User: How can an antibody grip a surface where greasy aromatic rings sit among charged side chains and backbone groups that need hydrogen-bond partners? The target is a bacterial DUF4279 domain-containing protein, and the binder is an antibody Fv.

Target sequence: MLNNSIEVTFYMESNDYINMREIDKILNIKNAEFYSKGDLFTSPNKKVQFIIEHSYYSFGIDKEENLNEKINKIMQKIEDIKKNLNYIFKKYKLNKELIIYSWANDEATREYKISLKQIQLLSELGIELKIIHYNI

Starting Fv: VH: EVQLVQSGAEVKKPGASVKVSCKASGYTFFNDKIHWVRQAPGQGLEWIGGINIKSETPFYRRKFQGRVTMTADTSTSTVYMELSSLRSEDTAVYYCARKISLRRYQAFYWGQGTLVTVSS VL: DVQVTQSPSSLSASVGDRVTITCRSSQSAEQSDGKISLSWYLHKPGKAPQLLIYEASKRASGVPDRFSGSGSGTDFTLTISSLQPEDFATYYCQQSDFIVTTFGQGTKVEIK

Backbone model:
């Protein structure tokens, strides 16, 4: 069994305060992670605290074993909410990234497939693609 | 209060295996990844690897590949680290730690540690 | 693999001394927007490590202001401006990314 995986996450982020609860009301994405600039994060044991200095909203694809299916699923999710994303991106100045994280501890070849339609979707929304691979 | 509670100390012989548990108490969903870090006597902190609890996908440092297995039981909010083919140099305190990974902010909060002693 | 090297490995100091510990990484800890994925921990025997500094220079809640961090790129520094009795411990820098976590080898600060 491969000790390798891929995760895909979409991020939108600003150096400015944005009330990310309002963005979540528009997107209504289950299990989205978001914080507004100035929020205090407190760990559950209260021993670690951060002040959030960048407003952000993110969501990803949960448990999925097929590498390209994670990419296809996040792209489909983005397409399904495209109208709401266009509204948000016109209203707020956001840096937008789709990040593909991968890691491997073997020598196997990995293939990431991004279709022309998917590239066009990212381009239309002004979303940057970032691929990060970790040799662990 | 949410804590990471680890199983108790273990004494093992060379060649055996050890399985250490780490239970996240509480039901607030905040689990991103659980990491395992050890400290041998007189040594520094050494990262072993971790597991994404949600996807149940482990990732191991290359040094430990082939000897370590990490699993998760999401119904009990518990992760396990099993280290096989034990040697005396595997004697260490083993910590589980939750990696707080908020976009740009990364830190651990830690379990209490589990002493594993490997001796003949 | 990312390599993280601390200097010195140990030092002896007296209460009131200024202590400086350096951390060098084989890869930049800077993200595209200038944020830095480097942290400092304090560790005492029998206790779990305690976060002191995150993002190279930001103190965690409850950490005294005698602790400060600085640096960029691959070179980082932890400074204790006036060493207190409770500060005798081992200090670790940590570079962390989405998956991989690397600790420096540690710097033991001992009473002179």
């Amino acid at each position: 069994m491969l000790n390798n995986s891929i995760e895909v996450t979409f991020y939108m982020e600003s150096n400015d305060y944005i009330n990310m609860r309002e963005i979540d009301k528009i997107l209504n994405i289950k299990n989205a992670e978001f914080y507004s600039k100035g929020d205090l994060f407190t760990s559950p044991n209260k021993k670690v605290q951060f002040i959030i200095e960048h407003s952000y909203y993110s969501f990803g694809i949960d448990k999925e074993e097929n590498l390209n299916e994670k990419i296809n699923k996040i792209m489909q999710k983005i397409e399904d909410i495209k109208k709401n994303l266009n509204y948000i991106f016109k209203k707020y100045k956001l840096n937008k990234e789709l990040i593909i994280y991968s890691w491997a501890n073997d020598e196997a070849t990995r293939e990431y497939k991004i279709s022309l339609k998917q590239i066009q979707l990212l381009s239309e929304l002004g979303i940057e693609l970032k691929i990060i691979h970790y040799n662990i | 209060e949410v804590q990471l509670v680890q199983s108790g100390a273990e004494v093992k012989k060379p060649g055996a295996s050890v399985k250490v548990s780490c239970k996240a108490s509480g039901y607030t969903f905040f689990n991103d990844k659980i990491h395992w870090v050890r400290q041998a006597p007189g040594q520094g902190l050494e990262w072993i690897g971790g597991i994404n609890i949600k996807s149940e996908t482990p990732f191991y440092r290359r040094k430990f590949q082939g000897r370590v297995t990490m699993t998760a039981d999401t119904s009990t909010s518990t992760v396990y680290m099993e280290l096989s083919s034990l040697r005396s140099e595997d004697t260490a305190v083993y910590y589980c730690a939750r990696k707080i990974s908020l976009r740009r902010y990364q830190a651990f909060y830690w379990g209490q540690g589990t002493l594993v002693t490997v001796s003949s | 693999d990312v390599q993280v090297t601390q200097s010195p490995s140990s030092l002896s100091a007296s209460v009131g001394d200024r202590v400086t510990i350096t951390c060098r990484s084989s890869q930049s800890a800077e993200q595209s927007d200038g944020k830095i994925s480097l942290s400092w921990y304090l560790h005492k025997p029998g206790k779990a490590p305690q976060l002191l500094i995150y993002e190279a220079s930001k103190r965690a809640s409850g950490v005294p202001d005698r602790f400060s961090g600085s640096g960029s790129g691959t070179d980082f520094t932890l400074t204790i401006s006036s060493l207190q009795p409770e500060d005798f411990a081992t200090y670790y820098c940590q570079q962390s990314d989405f998956i991989v976590t690397t600790f420096g080898q540690g710097t033991k600060v001992e009473i002179k």

Advisor: It has to cover the nonpolar patches while replacing the water it strips from polar groups. All structures and binding outcomes here are computed, and none is measured. Numbering runs sequentially along each chain, and the antibody's chains are called heavy and light.

User: What does heavy Lys33 to His do?

Advisor: It is predicted to boost binding, and this mutant becomes the current lead. In CDR-H1, lysine only grazes target Glu7, whereas histidine hydrogen-bonds to it, perhaps because the compact ring holds a donor in place. Heavy Thr57 also gains a hydrogen bond to target Lys70, though CDR-L3 loses some packing.

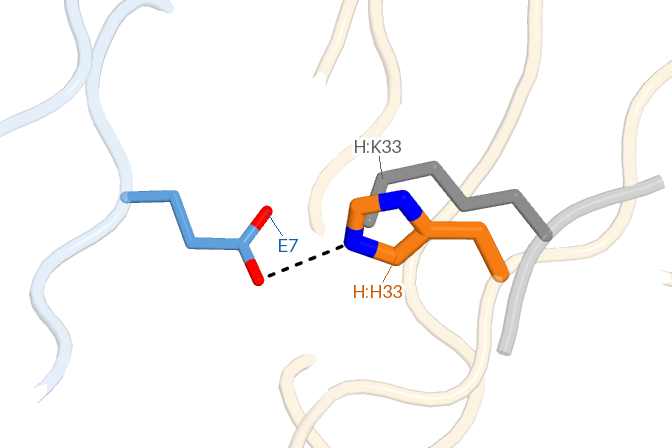
Heavy Lys33 to His beside target Glu7, with the old side chain gray, the new one orange and target residues blue. In every panel, a dashed line is a polar contact in that particular model; some don't hold up in repeat predictions, and the text doesn't count them.

User: And heavy Ser55 to Glu with heavy Leu102 to Ile?

Advisor: Predicted binding is about the same, so neither is kept. In CDR-H2, the loosely engaged serine becomes a glutamate that pairs with target Lys70 but sits near target Glu7, so attraction and repulsion may cancel. In CDR-H3, isoleucine keeps target Phe41 and Phe50 while trading Glu33 for Tyr35 and Tyr56.

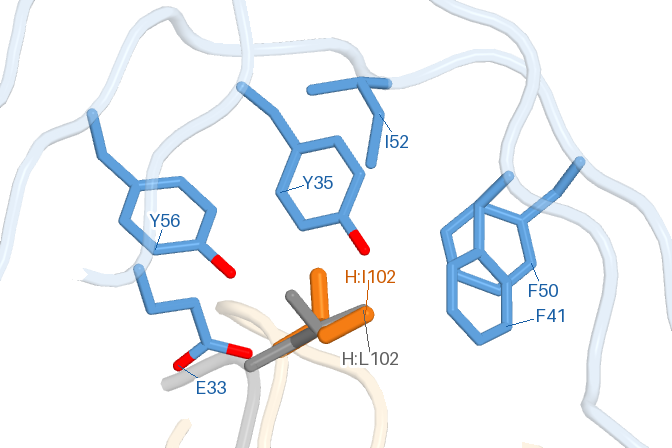
Heavy Leu102 to Ile among target Glu33, Tyr35, Phe41, Phe50 and Tyr56.

User: What about heavy Tyr27 to Arg, Thr57 to Asn and Phe59 to Thr?

Advisor: Together they are predicted to diminish binding and are dropped. Heavy Arg27 hydrogen-bonds to the backbone of target Ala32, which tyrosine only brushes, and heavy Thr59 adds a hydrogen bond to its packing partner, target Trp103. However, heavy Asn57 loses threonine's bond to target Lys70, and heavy Arg62 loses its backbone pairing with target Ile136. No single mutation can be blamed.

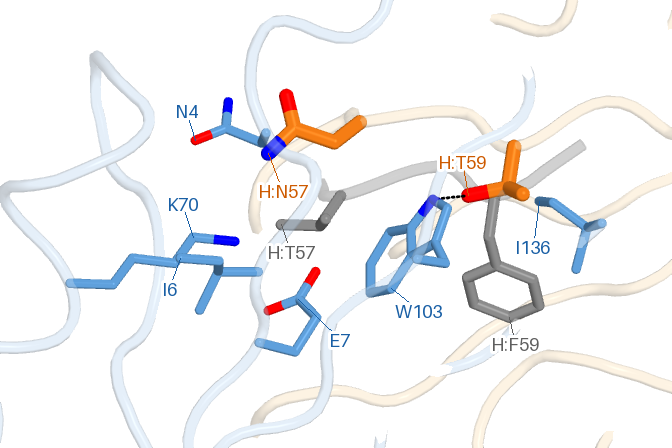
Heavy Thr57 to Asn and Phe59 to Thr near target Asn4, Lys70, Trp103 and Ile136.

User: How does heavy Pro58 to Leu fare?

Advisor: The prediction is diminished binding, so proline stays. Where proline skims the target, leucine lies against target Met1 and bonds through its backbone to target Trp103. Yet heavy Phe30 and Thr57 lose packing. Proline's rigidity may help shape CDR-H2.

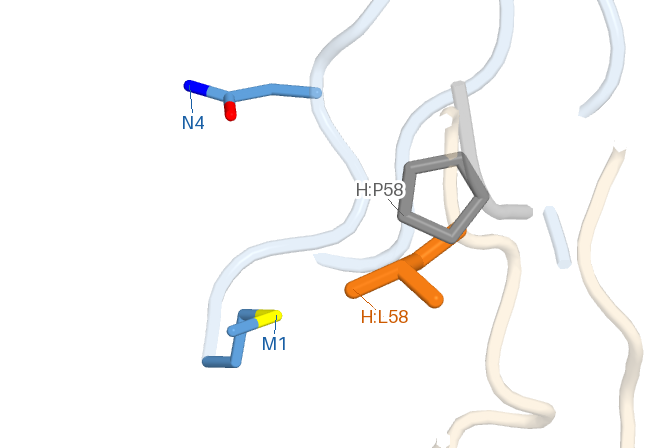
Heavy Pro58 to Leu near target Met1 and Asn4.

User: Heavy Tyr109 to Asp?

Advisor: Modelled binding hardly moves, and the current lead stands. This CDR-H3 tyrosine rests on target Ser43, Pro44 and Asn45. Aspartate keeps only Asn45 but hydrogen-bonds to it, which may offset the smaller contact area.

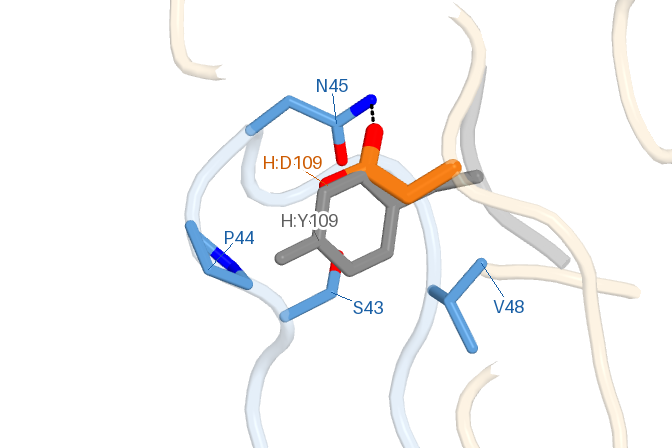
Heavy Tyr109 to Asp beside target Ser43, Pro44 and Asn45.

User: What happens with heavy Phe59 to Ile?

Advisor: This mutation is predicted to diminish binding and is not kept. Isoleucine still meets target Trp103 and also reaches target Ile136, but heavy Arg62 loses its backbone hydrogen bond to that same Ile136. A branched side chain may fit here less well than a flat ring, consistent with the threonine-containing mutant losing the same bond.

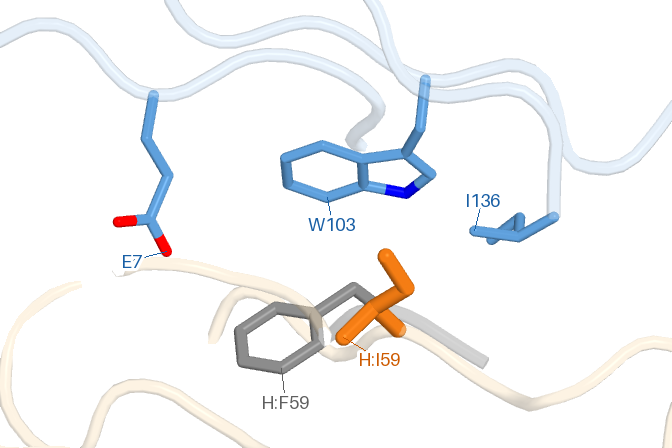
Heavy Phe59 to Ile near target Trp103 and Ile136.

User: And heavy Ser101 to Met with heavy Arg104 to Gly?

Advisor: The pair is expected to diminish binding, leaving the current lead unchanged. Methionine, like serine, scarcely reaches target Glu33. Glycine gives up arginine's salt bridge to target Glu13 and its hydrogen bond and packing with target His54. That loss, or a floppier CDR-H3, is a plausible cause, though the mutations are not separated.

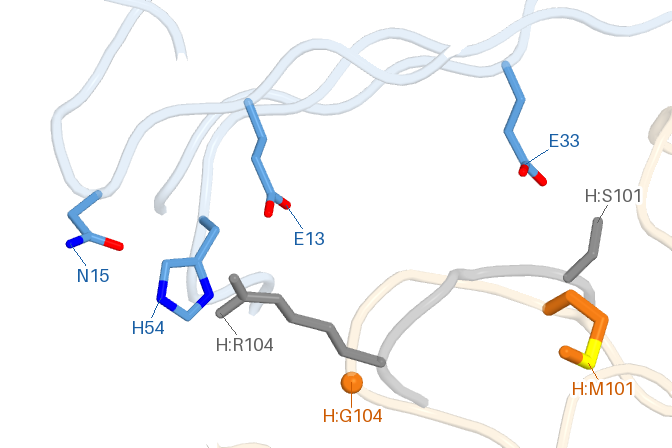
Heavy Arg104 to Gly and Ser101 to Met near target Glu13, Glu33 and His54.

User: What of heavy Lys54 to Tyr, heavy Arg103 to Met and light Phe98 to Tyr?

Advisor: These are predicted to boost binding, and all three enter the current lead. Heavy Tyr54 lies against target Asn31 and hydrogen-bonds to target Asp62, where lysine makes little contact. Heavy Met103 gives up salt bridges to target Glu13 and Glu97 but avoids repulsion from target Lys130. It spreads over target Thr9, Tyr11, Tyr56 and Ser58, and its backbone bonds to target Glu33. Light Tyr98 retains the ring's packing and adds a hydrogen bond to target Glu7. Any of these could contribute.

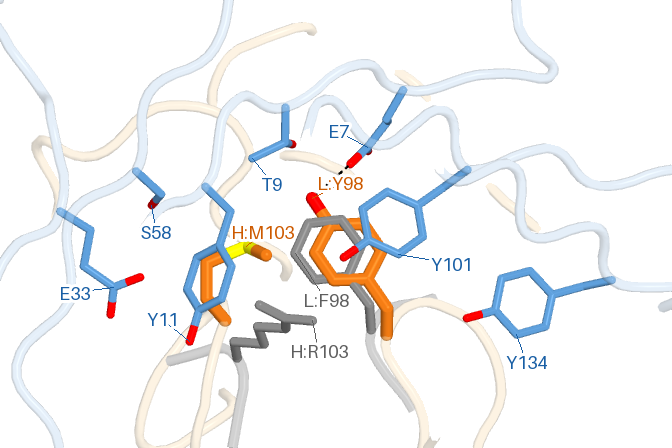
Heavy Arg103 to Met and light Phe98 to Tyr among target Glu7, Thr9, Tyr11, Glu33, Ser58 and Tyr101.

User: Heavy His33 to Lys with heavy Met103 to Leu?

Advisor: Diminished binding is predicted, so histidine and methionine remain. Lysine now forms a salt bridge with target Glu7 in place of histidine's hydrogen bond, while leucine keeps only target Tyr11 of methionine's partners. Branched leucine may follow this surface less easily, although the lysine could share responsibility.

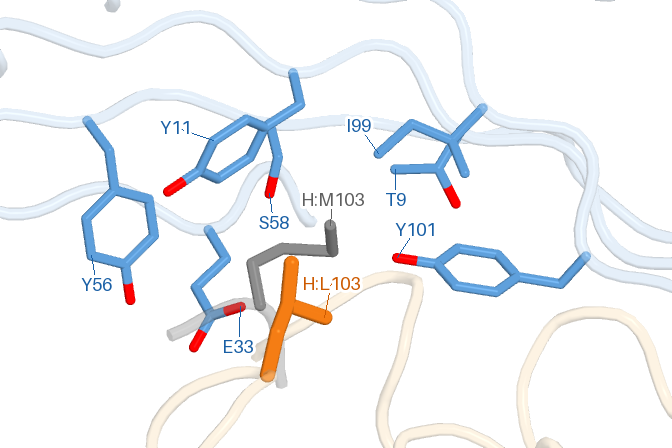
Heavy Met103 to Leu near target Thr9, Tyr11, Glu33, Tyr56 and Ser58.

User: How about heavy Phe30 to His with light Lys35 to Tyr?

Advisor: The combination is predicted to boost binding and becomes the current lead. Histidine preserves phenylalanine's backbone pairing with target Asn31 and its packing against target Phe59 and Gly60. It adds hydrogen bonds to the side chain of target Ser58 and the backbones of target Ser58 and Gly60, suggesting that a polar ring suits this spot. Light Tyr35 merely brushes target Glu53, where lysine has no lasting contact. The contacts point to histidine, but its effect is not isolated.

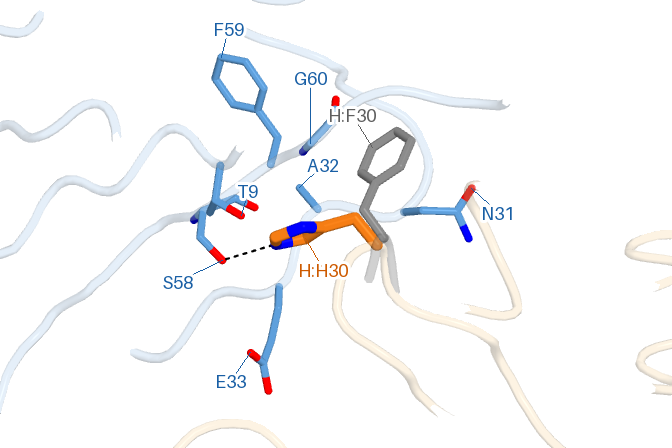
Heavy Phe30 to His among target Asn31, Ser58, Phe59 and Gly60.

User: And heavy Pro58 to His with heavy Met103 to Phe?

Advisor: Computed binding stays about level, and neither is adopted. Histidine touches target Asn4 as proline now does. Heavy Met103 rests only on target Tyr56 in the current lead, and phenylalanine gives that up, just grazing target Glu33. The contacts do not explain why that loss is tolerated.

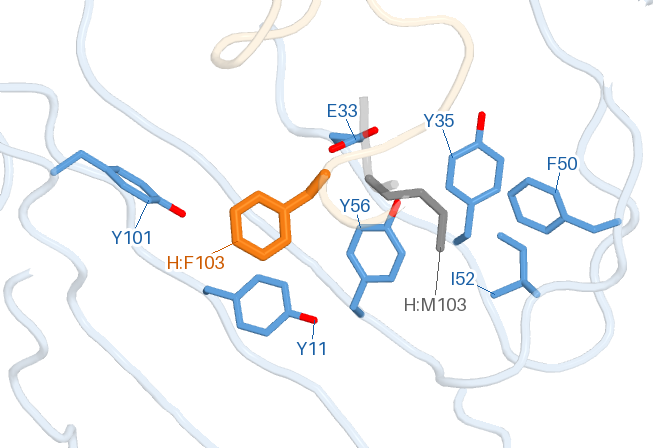
Heavy Met103 to Phe near target Tyr11, Glu33 and Tyr56.

User: What does heavy Arg104 to Tyr do?

Advisor: It leaves predicted binding essentially unchanged, so arginine stays. In the current lead, arginine leans on target Phe50 and no longer makes its salt bridge. Tyrosine leans on target Tyr56 instead, apparently an even trade.

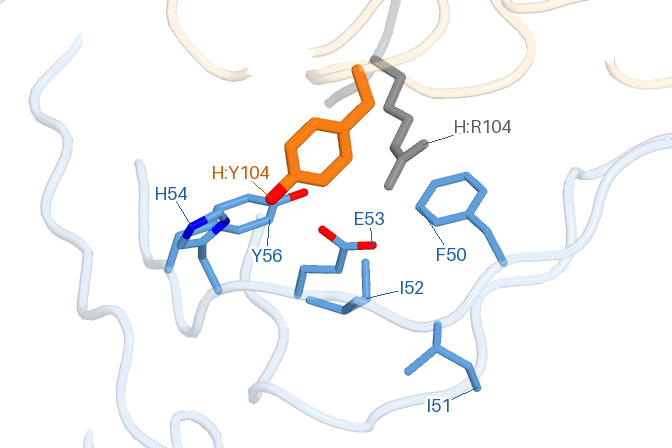
Heavy Arg104 to Tyr near target Phe50 and Tyr56.

User: Heavy Asn31 to Leu, Glu56 to Asp and Arg104 to His?

Advisor: They are predicted to diminish binding sharply and are discarded. Heavy Leu31 cannot make asparagine's side-chain hydrogen bond to target Glu33. It settles against target Asn31, which loses its bonds to heavy Tyr27 and Thr28. Heavy Asp56 keeps the salt bridge to target Lys63, and heavy His104 exchanges target Phe50 for Tyr11 and Tyr56. Disturbance of CDR-H1 may outweigh new light-chain contacts, though the three effects are entangled.

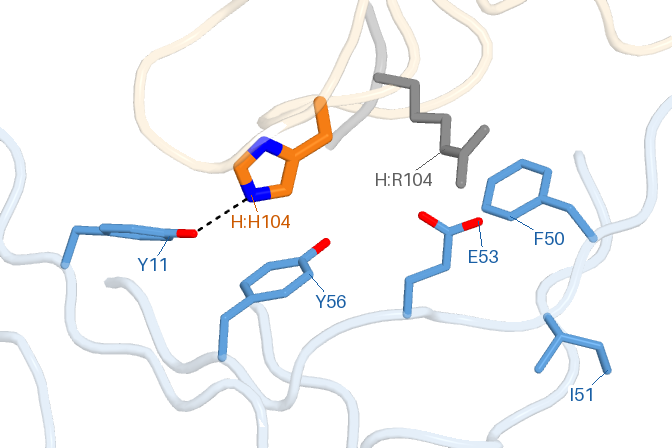
Heavy Arg104 to His near target Tyr11, Phe50 and Tyr56.

User: What about heavy His30 to Phe with light Ile99 to Tyr?

Advisor: Predicted binding is greatly diminished, and the current lead holds. Phenylalanine retains only target Phe59, losing the hydrogen bonds to target Asn31, Ser58 and Gly60. Heavy His33 also releases target Glu7. Light Tyr99 keeps target Trp103 and Tyr134 and adds Glu7 and Tyr101. The lost polar network is a likely cause, but the bulkier tyrosine might also shift the interface.

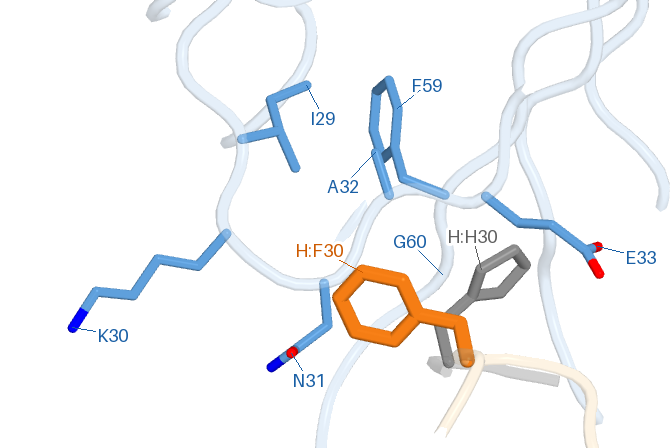
Heavy His30 to Phe among target Asn31, Ala32, Phe59 and Gly60.

User: And heavy Ser55 to Leu, heavy Ile100 to Leu and light Tyr98 to Phe?

Advisor: This set is predicted to diminish binding, so none carries forward. Heavy Leu55 presses against target Glu7, Ile61 and Asp62 where serine makes only glancing contact, possibly shielding acidic groups from water. Heavy Leu100 keeps target Val48 but loses Ser43, and light Phe98 lacks the hydroxyl to bond with target Glu7. Heavy Tyr27 and Thr28 again let go of target Asn31. Each mutation's share is unknown.

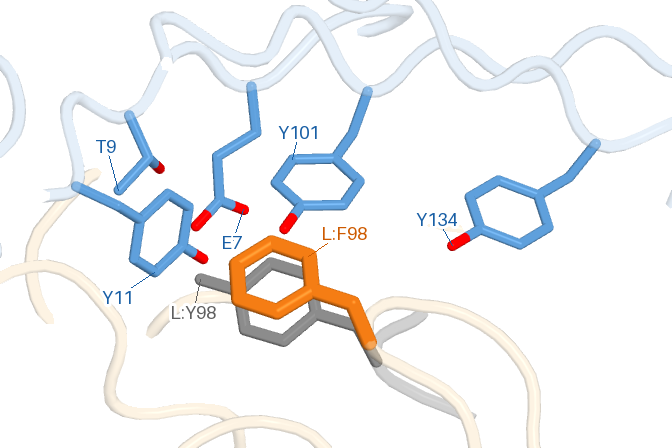
Light Tyr98 to Phe near target Glu7 and Tyr101.

User: Which design ranks highest overall?

Advisor: The current lead does, with heavy His30, His33, Tyr54 and Met103 and light Tyr35 and Tyr98. Together these mutations are predicted to boost binding greatly over the start, and the interface is modelled with confidence.

Its sequence is: VH: EVQLVQSGAEVKKPGASVKVSCKASGYTFHNDHIHWVRQAPGQGLEWIGGINIYSETPFYRRKFQGRVTMTADTSTSTVYMELSSLRSEDTAVYYCARKISLMRYQAFYWGQGTLVTVSS VL: DVQVTQSPSSLSASVGDRVTITCRSSQSAEQSDGYISLSWYLHKPGKAPQLLIYEASKRASGVPDRFSGSGSGTDFTLTISSLQPEDFATYYCQQSDYIVTTFGQGTKVEIK

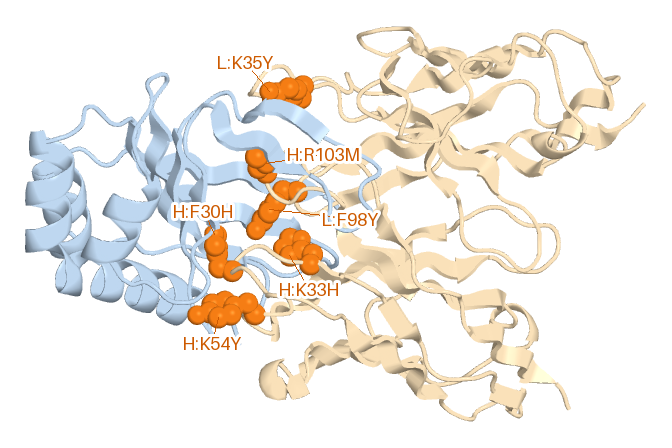
The whole final complex, with the target pale blue, the binder pale orange and side chains that differ from the start as orange spheres.

User: What does this target want from a binder?

Advisor: The predictions favor side chains that pair shape with hydrogen bonding. Histidine at heavy 33 and tyrosine at light 98 both serve target Glu7. Histidine at heavy 30 engages target Ser58 and Gly60, while heavy Tyr27, Thr28 and Asn31 hold target Asn31 and Glu33. Of the retained mutations, only heavy His33 is supported in isolation.

Around this polar network, the preferred design has a flat ring at heavy 59 against target Trp103, tyrosine at heavy 54 over target Ile61 and Asp62, and flexible, uncharged methionine at heavy 103 against target Tyr56. Heavy Thr57 and Glu56 offer a hydroxyl and a carboxylate to target Lys70 and Lys63. There is some latitude at heavy 109, which accepts aspartate, and heavy 104, which accepts tyrosine.

The predictions disfavor leucine at heavy 58, isoleucine at heavy 59, and combinations that put glycine at heavy 104 or strip hydrogen-bonding groups from CDR-H1 or light 98. Several mutants gain contacts yet are predicted to bind less well, so each new contact should be weighed against those lost elsewhere.